Researcher: Thioredoxin has an exposed tryptophan just ahead of its redox-active cysteine pair. How does our nanobody meet it?
The target is MGATKQTTDATFEQDVLKNDKPVLVDFWAPWCGPCKAVAPILDEIAQQYDGIEVIKLNTDENPMTSAKYGITGIPTLNVYVNGEVVKTLVGALPKPKLVRELQDYLA
The starting binder is QVQLQESGGGLEQAGDSLRLSCAASGLDFDTYGFGWFRQAPGKEREFVAYIFGEAGSTYYTNSVKGRFTISRDNAKNTVYLQMNSLKPEDTAVYYCARAQYYGLFIAAEYYGYWGQGTQVTVSS

Predicted structure:
Amino acid sequence: MGATKQTTDATFEQDVLKNDKPVLVDFWAPWCGPCKAVAPILDEIAQQYDGIEVIKLNTDENPMTSAKYGITGIPTLNVYVNGEVVKTLVGALPKPKLVRELQDYLA
Amino acid sequence: QVQLQESGGGLEQAGDSLRLSCAASGLDFDTYGFGWFRQAPGKEREFVAYIFGEAGSTYYTNSVKGRFTISRDNAKNTVYLQMNSLKPEDTAVYYCARAQYYGLFIAAEYYGYWGQGTQVTVSS
Repeated sequence: MGATKQTTDATFEQDVLKNDKPVLVDFWAPWCGPCKAVAPILDEIAQQYDGIEVIKLNTDENPMTSAKYGITGIPTLNVYVNGEVVKTLVGALPKPKLVRELQDYLA
Repeated sequence: QVQLQESGGGLEQAGDSLRLSCAASGLDFDTYGFGWFRQAPGKEREFVAYIFGEAGSTYYTNSVKGRFTISRDNAKNTVYLQMNSLKPEDTAVYYCARAQYYGLFIAAEYYGYWGQGTQVTVSS
């Protein structure tokens, strides 16, 4: 089982920007139905692929990071490599499409 | 293609209620969410309310929470905005819009289909 982690405004730099691996950050909120629909797909990806970290950020509790990266819709997925956003995926996507979009960052 | 047609706007007194309707035609009424936006003269179009799914997620801008209710009738392919306790600052053209992504979105750029708008004017 791949474990998704949570991060916060206070921990984002260490968890995401200074991570040695590509990091997929899931911007979500508890009241967001589509966010809940994509969560098990992200868990599966975290379990199946060791080359990427999957980290969740609750946008209600962490408004500074959401604002910094211009998050105006959820779910939004950002891929970070060496502290830079290299890919953004908007909306909940089915697993085959999501894996296809992320393939350059998976192990 | 999805086409959206708002109705129900008008002139109201402060404290009154009004219900806006948005008739959607086209396929896939259930897959994507719908939002109401409004634009007052000289201002940017702003998010008001969002609904996704039959009994799904709703979300409201803070200034309308507790006063406005977004709802939907799948049999009629219609989205509603019930506006209670109207205030003069609610005066605007109200637009219905359908999102083009699966999610909840407060920025207009994520909406691919828009109605023509219906005027709501609230006098004191």

Modeller: Every structure and binding effect here is inferred by computation, not observed. Numbering is sequential along each chain, with no antibody scheme. That tryptophan, the target's Trp31, meets the binder's CDR2 and CDR3 loops. CDR3 also lies along the target's Thr72–Ile74 and Val90–Ala92 stretches.

Researcher: The first trial edits CDR3: Phe105→Leu, Ala107→Pro and Tyr110→Val. Phe105 rests on the target's Gly73 and Val90, Ala107 on Thr72, and Tyr110 on Thr72 and Val90, with a hydrogen bond to Thr72. Does this favour binding or disfavour it?

Modeller: The prediction disfavours it, and no reliable pose emerges. Losing two rings and a hydroxyl may leave that patch poorly covered.

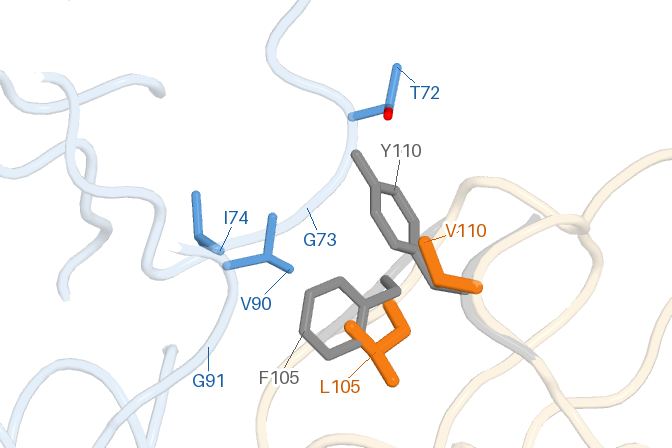
Phe105→Leu and Tyr110→Val overlaid on the earlier pose near the target's Thr72 and Val90, with old side chains gray, new ones orange and target residues blue. Each close-up shows one of several predicted models, with close polar atoms joined by dashes; a bond that most other predictions lack is treated as absent in the text.

Researcher: Would Tyr59→His, in CDR2 against the target's Trp31, and Phe105→Trp strengthen the grip?

Modeller: No, the predicted grip weakens and the placement is uncertain. Both positions stay aromatic, so ring size or polarity may matter.

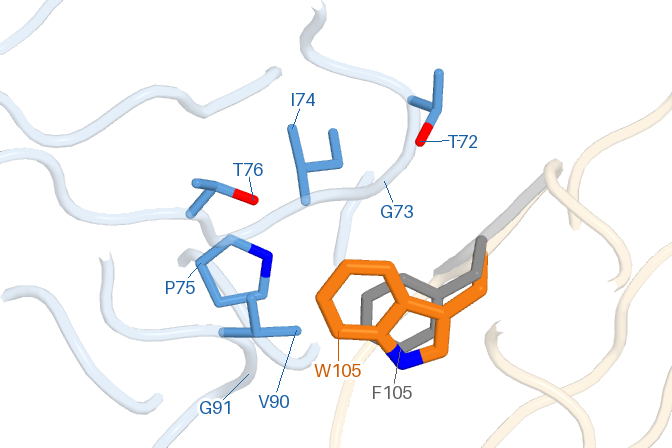
Phe105→Trp beside the target's Gly73 and Val90.

Researcher: Now Tyr102→Ser, Leu104→Lys and Ile106→Thr. These CDR3 residues pair backbones with the target's Ala92, Ile74 and Thr72 respectively. Tyr102 also touches Pro34 and Ala92, Leu104 touches Trp31, and Ile106 touches Thr72. True or false: the binder now binds less well.

Modeller: True, as modelled, with no dependable pose. Lysine may put a charge where a nonpolar contact belongs.

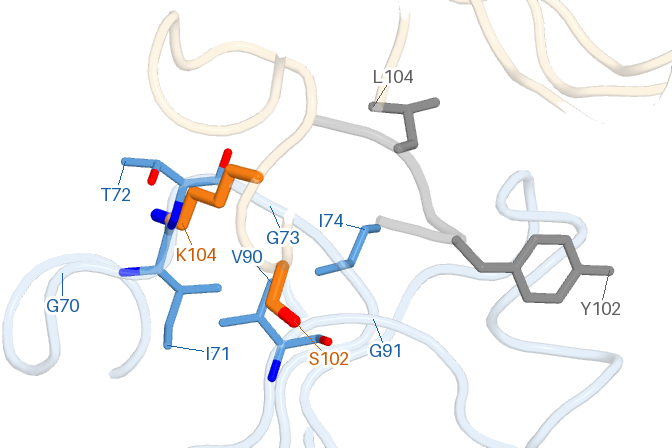
Tyr102→Ser and Leu104→Lys overlaid on the earlier pose near the target's Ile74 and Val90.

Researcher: Tyr101, also in CDR3, leans on the target's Val90. Do Tyr101→Pro, Tyr102→Lys and Ala107→Gly favour binding?

Modeller: They are predicted to disfavour it, leaving the pose unresolved. Proline could distort the neighbouring backbone that bonds to the target's Ala92.

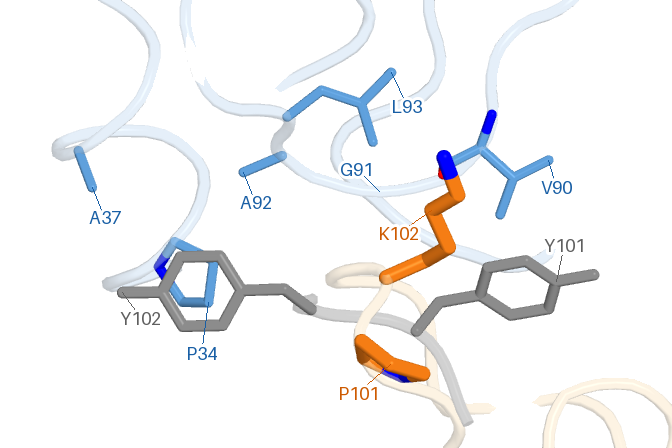
Tyr101→Pro and Tyr102→Lys overlaid on the earlier pose near the target's Val90 and Ala92.

Researcher: Would Ile106→Ala and Tyr110→Trp, both at the target's Thr72, tighten the hold?

Modeller: No, the computed hold loosens, without a clear pose. Tryptophan may be too bulky there, though either edit could be responsible.

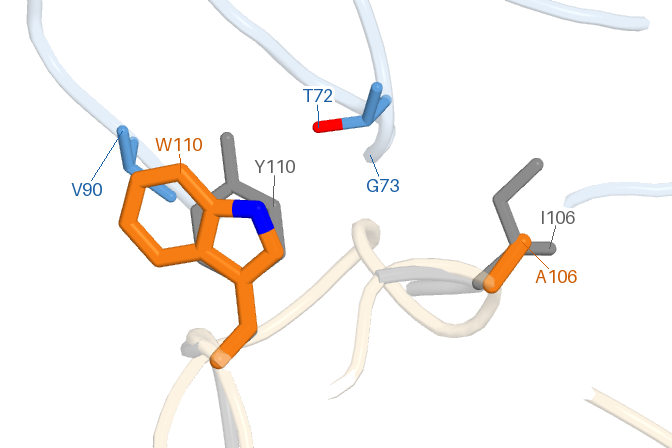
Ile106→Ala and Tyr110→Trp overlaid on the earlier pose near the target's Thr72 and Val90.

Researcher: Tyr101→Asp, Tyr102→Asp and Phe105→Ala replace three rings around the target's Val90–Ala92. True or false: binding suffers.

Modeller: True, in the prediction, and no convincing complex forms. Short carboxylates probably make poor cover for this nonpolar surface.

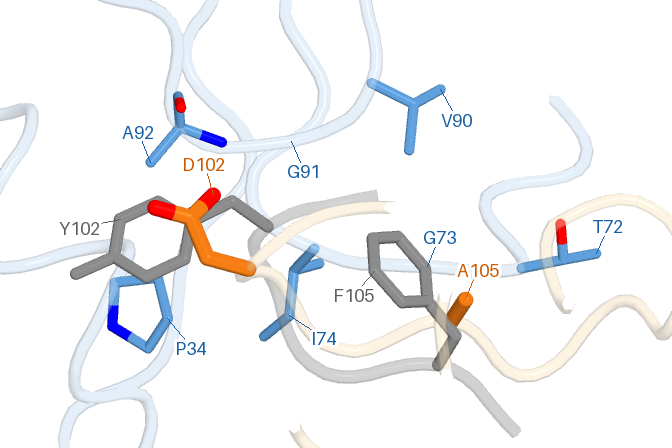
Tyr102→Asp and Phe105→Ala near the target's Pro34, Val90 and Ala92.

Researcher: Do Tyr101→Asp and Phe105→Asn, both against the target's Val90, favour binding?

Modeller: They disfavour predicted binding, again with an uncertain pose. Keeping Tyr102 is not enough, perhaps because the valine loses two hydrophobic partners.

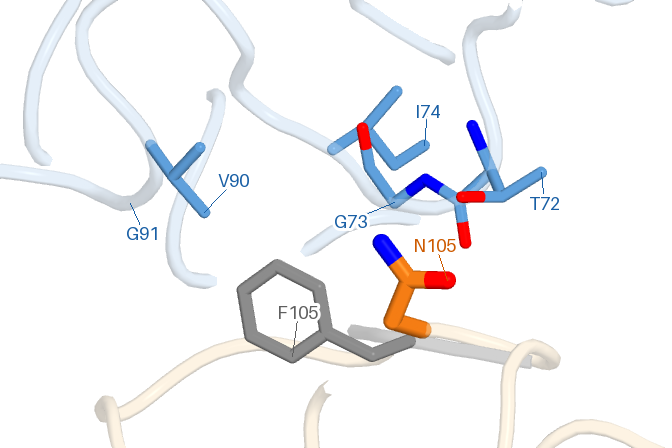
Phe105→Asn overlaid on the earlier pose near the target's Gly73 and Val90.

Researcher: Would Leu104→Phe, at the target's Trp31, with Ala107→Gly and Tyr110→His, at its Thr72, strengthen the grip?

Modeller: Yes, predicted binding strengthens, and this becomes the working design. Phe104 keeps the backbone bond to the target's Ile74 and spreads over Trp31, Cys32 and Pro34. Gly107 pairs its backbone with Thr72, His110 preserves the tyrosine's contacts, and the binder's Glu109 gains a hydrogen bond to Thr72. Its Ser57 loses one to Trp31's backbone. Broader packing and extra bonds plausibly outweigh that loss, but no edit earns the credit alone.

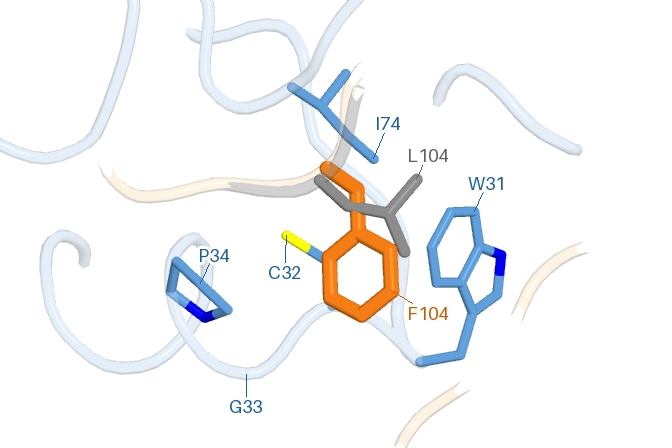
Leu104→Phe beside the target's Trp31, Cys32 and Pro34.

Researcher: Next are Thr31→Asp in CDR1 and Gln100→Glu in CDR3, neither in steady contact, plus Tyr101→Leu at the target's Val90. True or false: this binds less well than the working design.

Modeller: True, as computed. Leu101 still touches Val90, but the binder's Tyr102 stops packing against the target's Pro34 and Ala92, suggesting a shifted loop.

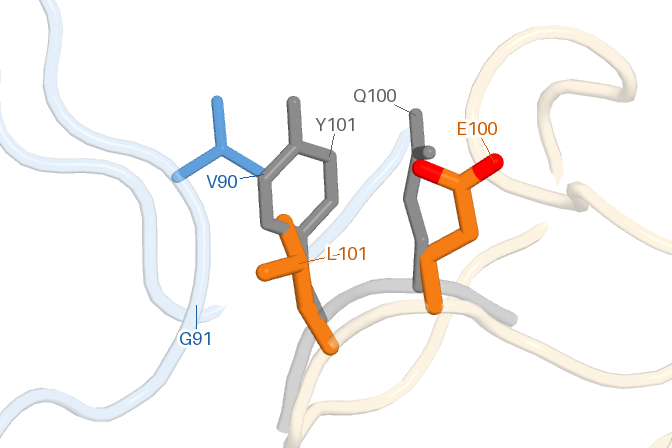
Gln100→Glu and Tyr101→Leu near the target's Val90 and Gly91.

Researcher: Tyr59 rests on the target's Trp31, and Gly107 bonds to its Thr72. Do Tyr59→Asn and Gly107→Asn favour binding?

Modeller: The prediction strongly disfavours them and gives no trustworthy pose. Asparagine may cover the tryptophan poorly at 59, or crowd the loop at 107.

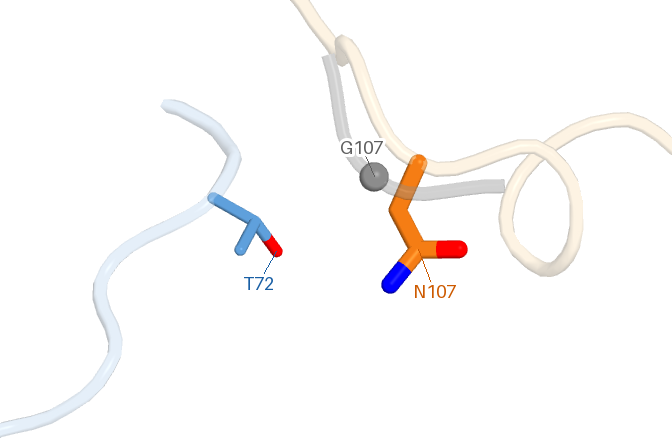
Gly107→Asn beside the target's Thr72.

Researcher: Would Phe104→Leu, over the target's Trp31, Cys32 and Pro34, and Ile106→Leu, at its Thr72, improve the hold?

Modeller: No, the modelled hold is far weaker and the pose unsettled. These edits look conservative, but leucine at 104 probably gives up the ring's wider reach.

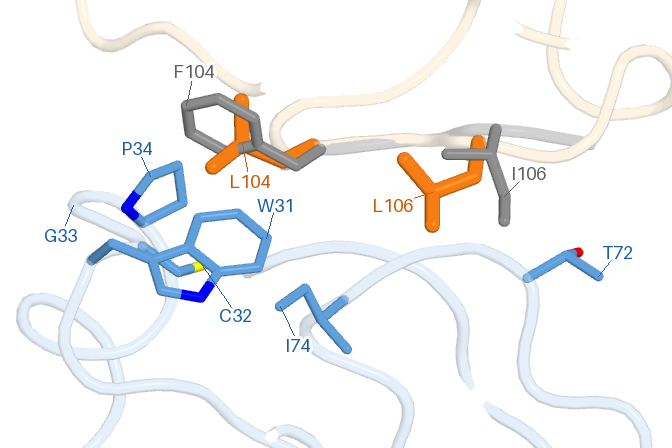
Phe104→Leu and Ile106→Leu near the target's Trp31, Pro34 and Thr72.

Researcher: Gly103, in CDR3, just grazes the target's Pro34, Ile74 and Pro75, while Phe105 and His110 share its Val90. True or false: Gly103→Phe, Phe105→Gln and His110→Asp reduce binding.

Modeller: True, by a large predicted margin, with no credible pose. Glycine's light contact need not mean there is room for a ring, and the other edits strip cover from Val90.

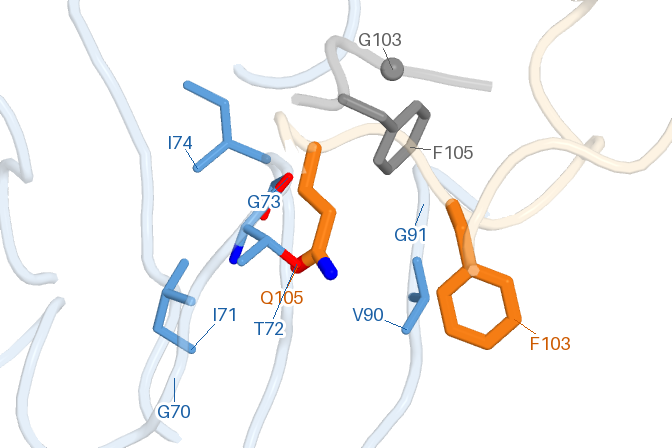
Gly103→Phe and Phe105→Gln overlaid on the earlier pose near the target's Gly73, Ile74 and Val90.

Researcher: Thr31→Asp and Gln100→Glu return, with Gly53→Ala in CDR2. None of these residues steadily touches the target. Favourable or unfavourable?

Modeller: Favourable, in the prediction, and all three join the working design. They still make no steady contact, yet the binder's Phe52 gains packing against the target's Trp31, and Phe104 against Ile74. The loops may settle differently, though the contacts don't show why. The earlier loss with the two acidic edits may therefore reflect Leu101, or the absence of Ala53.

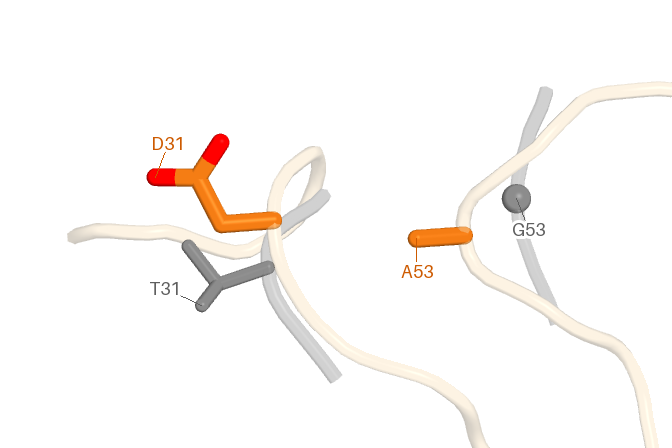
Thr31→Asp and Gly53→Ala, with no target residue close enough to draw.

Researcher: Would Asp28→Thr, a CDR1 position without steady contact, and Tyr101→Arg, at the target's Val90, strengthen the grip?

Modeller: Yes, the computed grip strengthens, and both carry forward. Thr28 makes no steady contact, and Arg101 still meets Val90. Arginine's long stem can pack while its charge reaches water, but the contacts don't explain the gain.

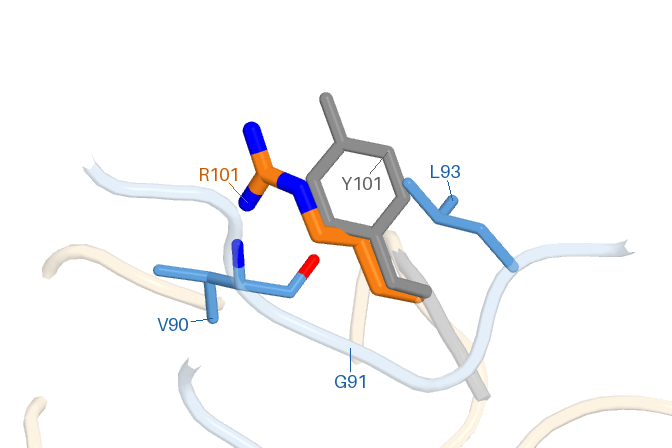
Tyr101→Arg near the target's Val90, Gly91 and Leu93.

Researcher: Take Tyr59→Leu, Arg101→Leu and Gly107→Tyr, at the target's Trp31, Val90 and Thr72 respectively. True or false: binding falls below the working design's.

Modeller: True, it is predicted to fall far below, with no firm pose. Simply adding hydrophobic residues seems insufficient, and tyrosine may not fit at 107.

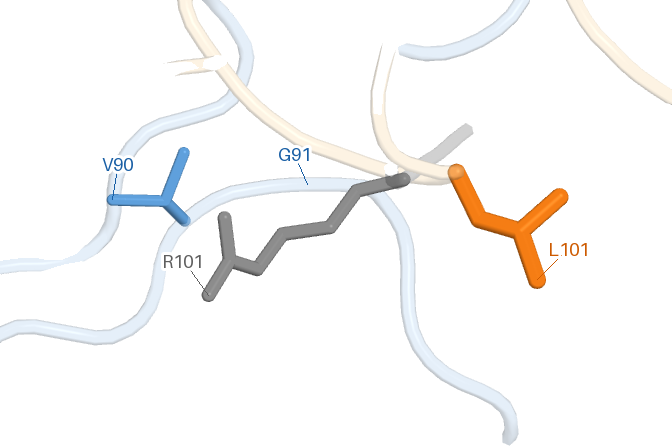
Arg101→Leu overlaid on the earlier pose near the target's Val90 and Gly91.

Researcher: Tyr102 bonds to the target's Ala92 backbone, and Ile106 bonds to and rests on Thr72. Do Tyr102→Leu and Ile106→Ser favour binding?

Modeller: They favour it, as modelled, and enter the working design. Both backbone pairings survive, although neither new side chain packs against the target. Ser106 adds a hydrogen bond to Thr72's backbone, which may compensate, but the edits are not separated.

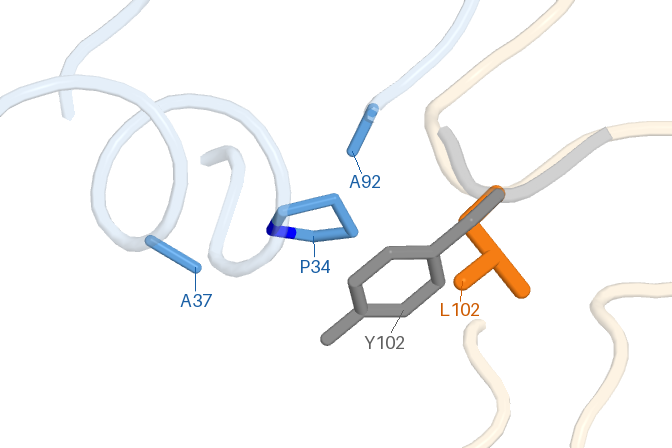
Tyr102→Leu near the target's Pro34, Ala37 and Ala92.

Researcher: Phe52, in CDR2, covers the target's Trp31, Cys32 and Pro34, Gly103 brushes Pro34, and Glu109 bonds to Thr72. Would Phe52→Met, Gly103→Tyr and Glu109→Val tighten the hold?

Modeller: No, the expected hold weakens greatly and the pose is doubtful. Lost ring packing, crowding at 103 and valine's inability to replace the hydrogen bond could each contribute.

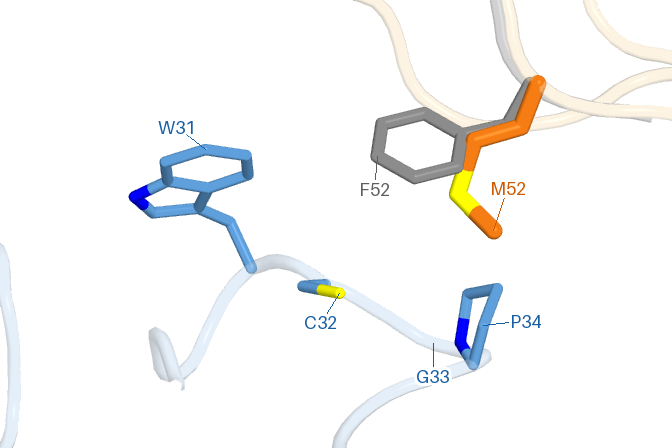
Phe52→Met overlaid on the earlier pose near the target's Trp31, Cys32 and Pro34.

Researcher: Arg101 now touches the target's Val90 and Gly91, while Ser106 and His110 bond to its Thr72. True or false: Arg101→Tyr, Ser106→Thr and His110→Ile impair binding.

Modeller: True, severely in the prediction, with no secure pose. Isoleucine's side chain cannot hydrogen-bond, and threonine's extra methyl may disturb the fit.

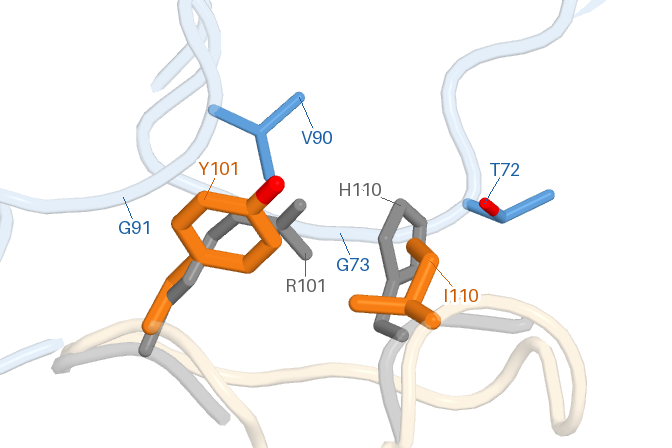
Arg101→Tyr and His110→Ile near the target's Thr72, Val90 and Gly91.

Researcher: Which design is best overall?

Modeller: The working design, carrying Asp28→Thr, Thr31→Asp, Gly53→Ala, Gln100→Glu, Tyr101→Arg, Tyr102→Leu, Leu104→Phe, Ile106→Ser, Ala107→Gly and Tyr110→His. It is predicted to bind far better than the start, with a confidently modelled interface.
Its sequence is QVQLQESGGGLEQAGDSLRLSCAASGLTFDDYGFGWFRQAPGKEREFVAYIFAEAGSTYYTNSVKGRFTISRDNAKNTVYLQMNSLKPEDTAVYYCARAERLGFFSGAEHYGYWGQGTQVTVSS

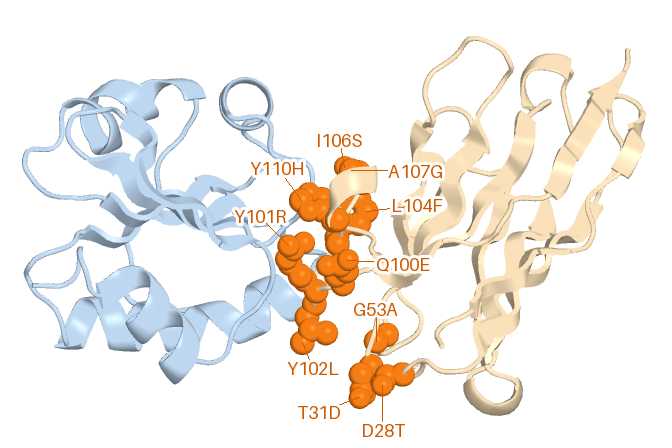
The final complex, with the target pale blue, the binder pale orange and side chains that differ from the start as orange spheres.

Researcher: So what does this target want?

Modeller: The predictions favour a CDR3 whose backbone pairs with the target's: binder position 102 with Ala92, 104 with Ile74, and 106 and 107 with Thr72. They favour the rings of Phe52, Tyr59 and Phe104 around the target's Trp31, and Phe105 over its Gly73 and Val90, with Arg101 alongside. Leucine serves at 102. Near the target's Thr72, they prefer a small Ser106 and Gly107, with Glu109 and His110 supplying hydrogen bonds.

They discourage bulk at 103 or 107, replacing Phe52, Tyr59 or Phe105, and short acidic or polar side chains against the target's Val90. Since the edits all come in groups, these preferences describe combinations more securely than single residues.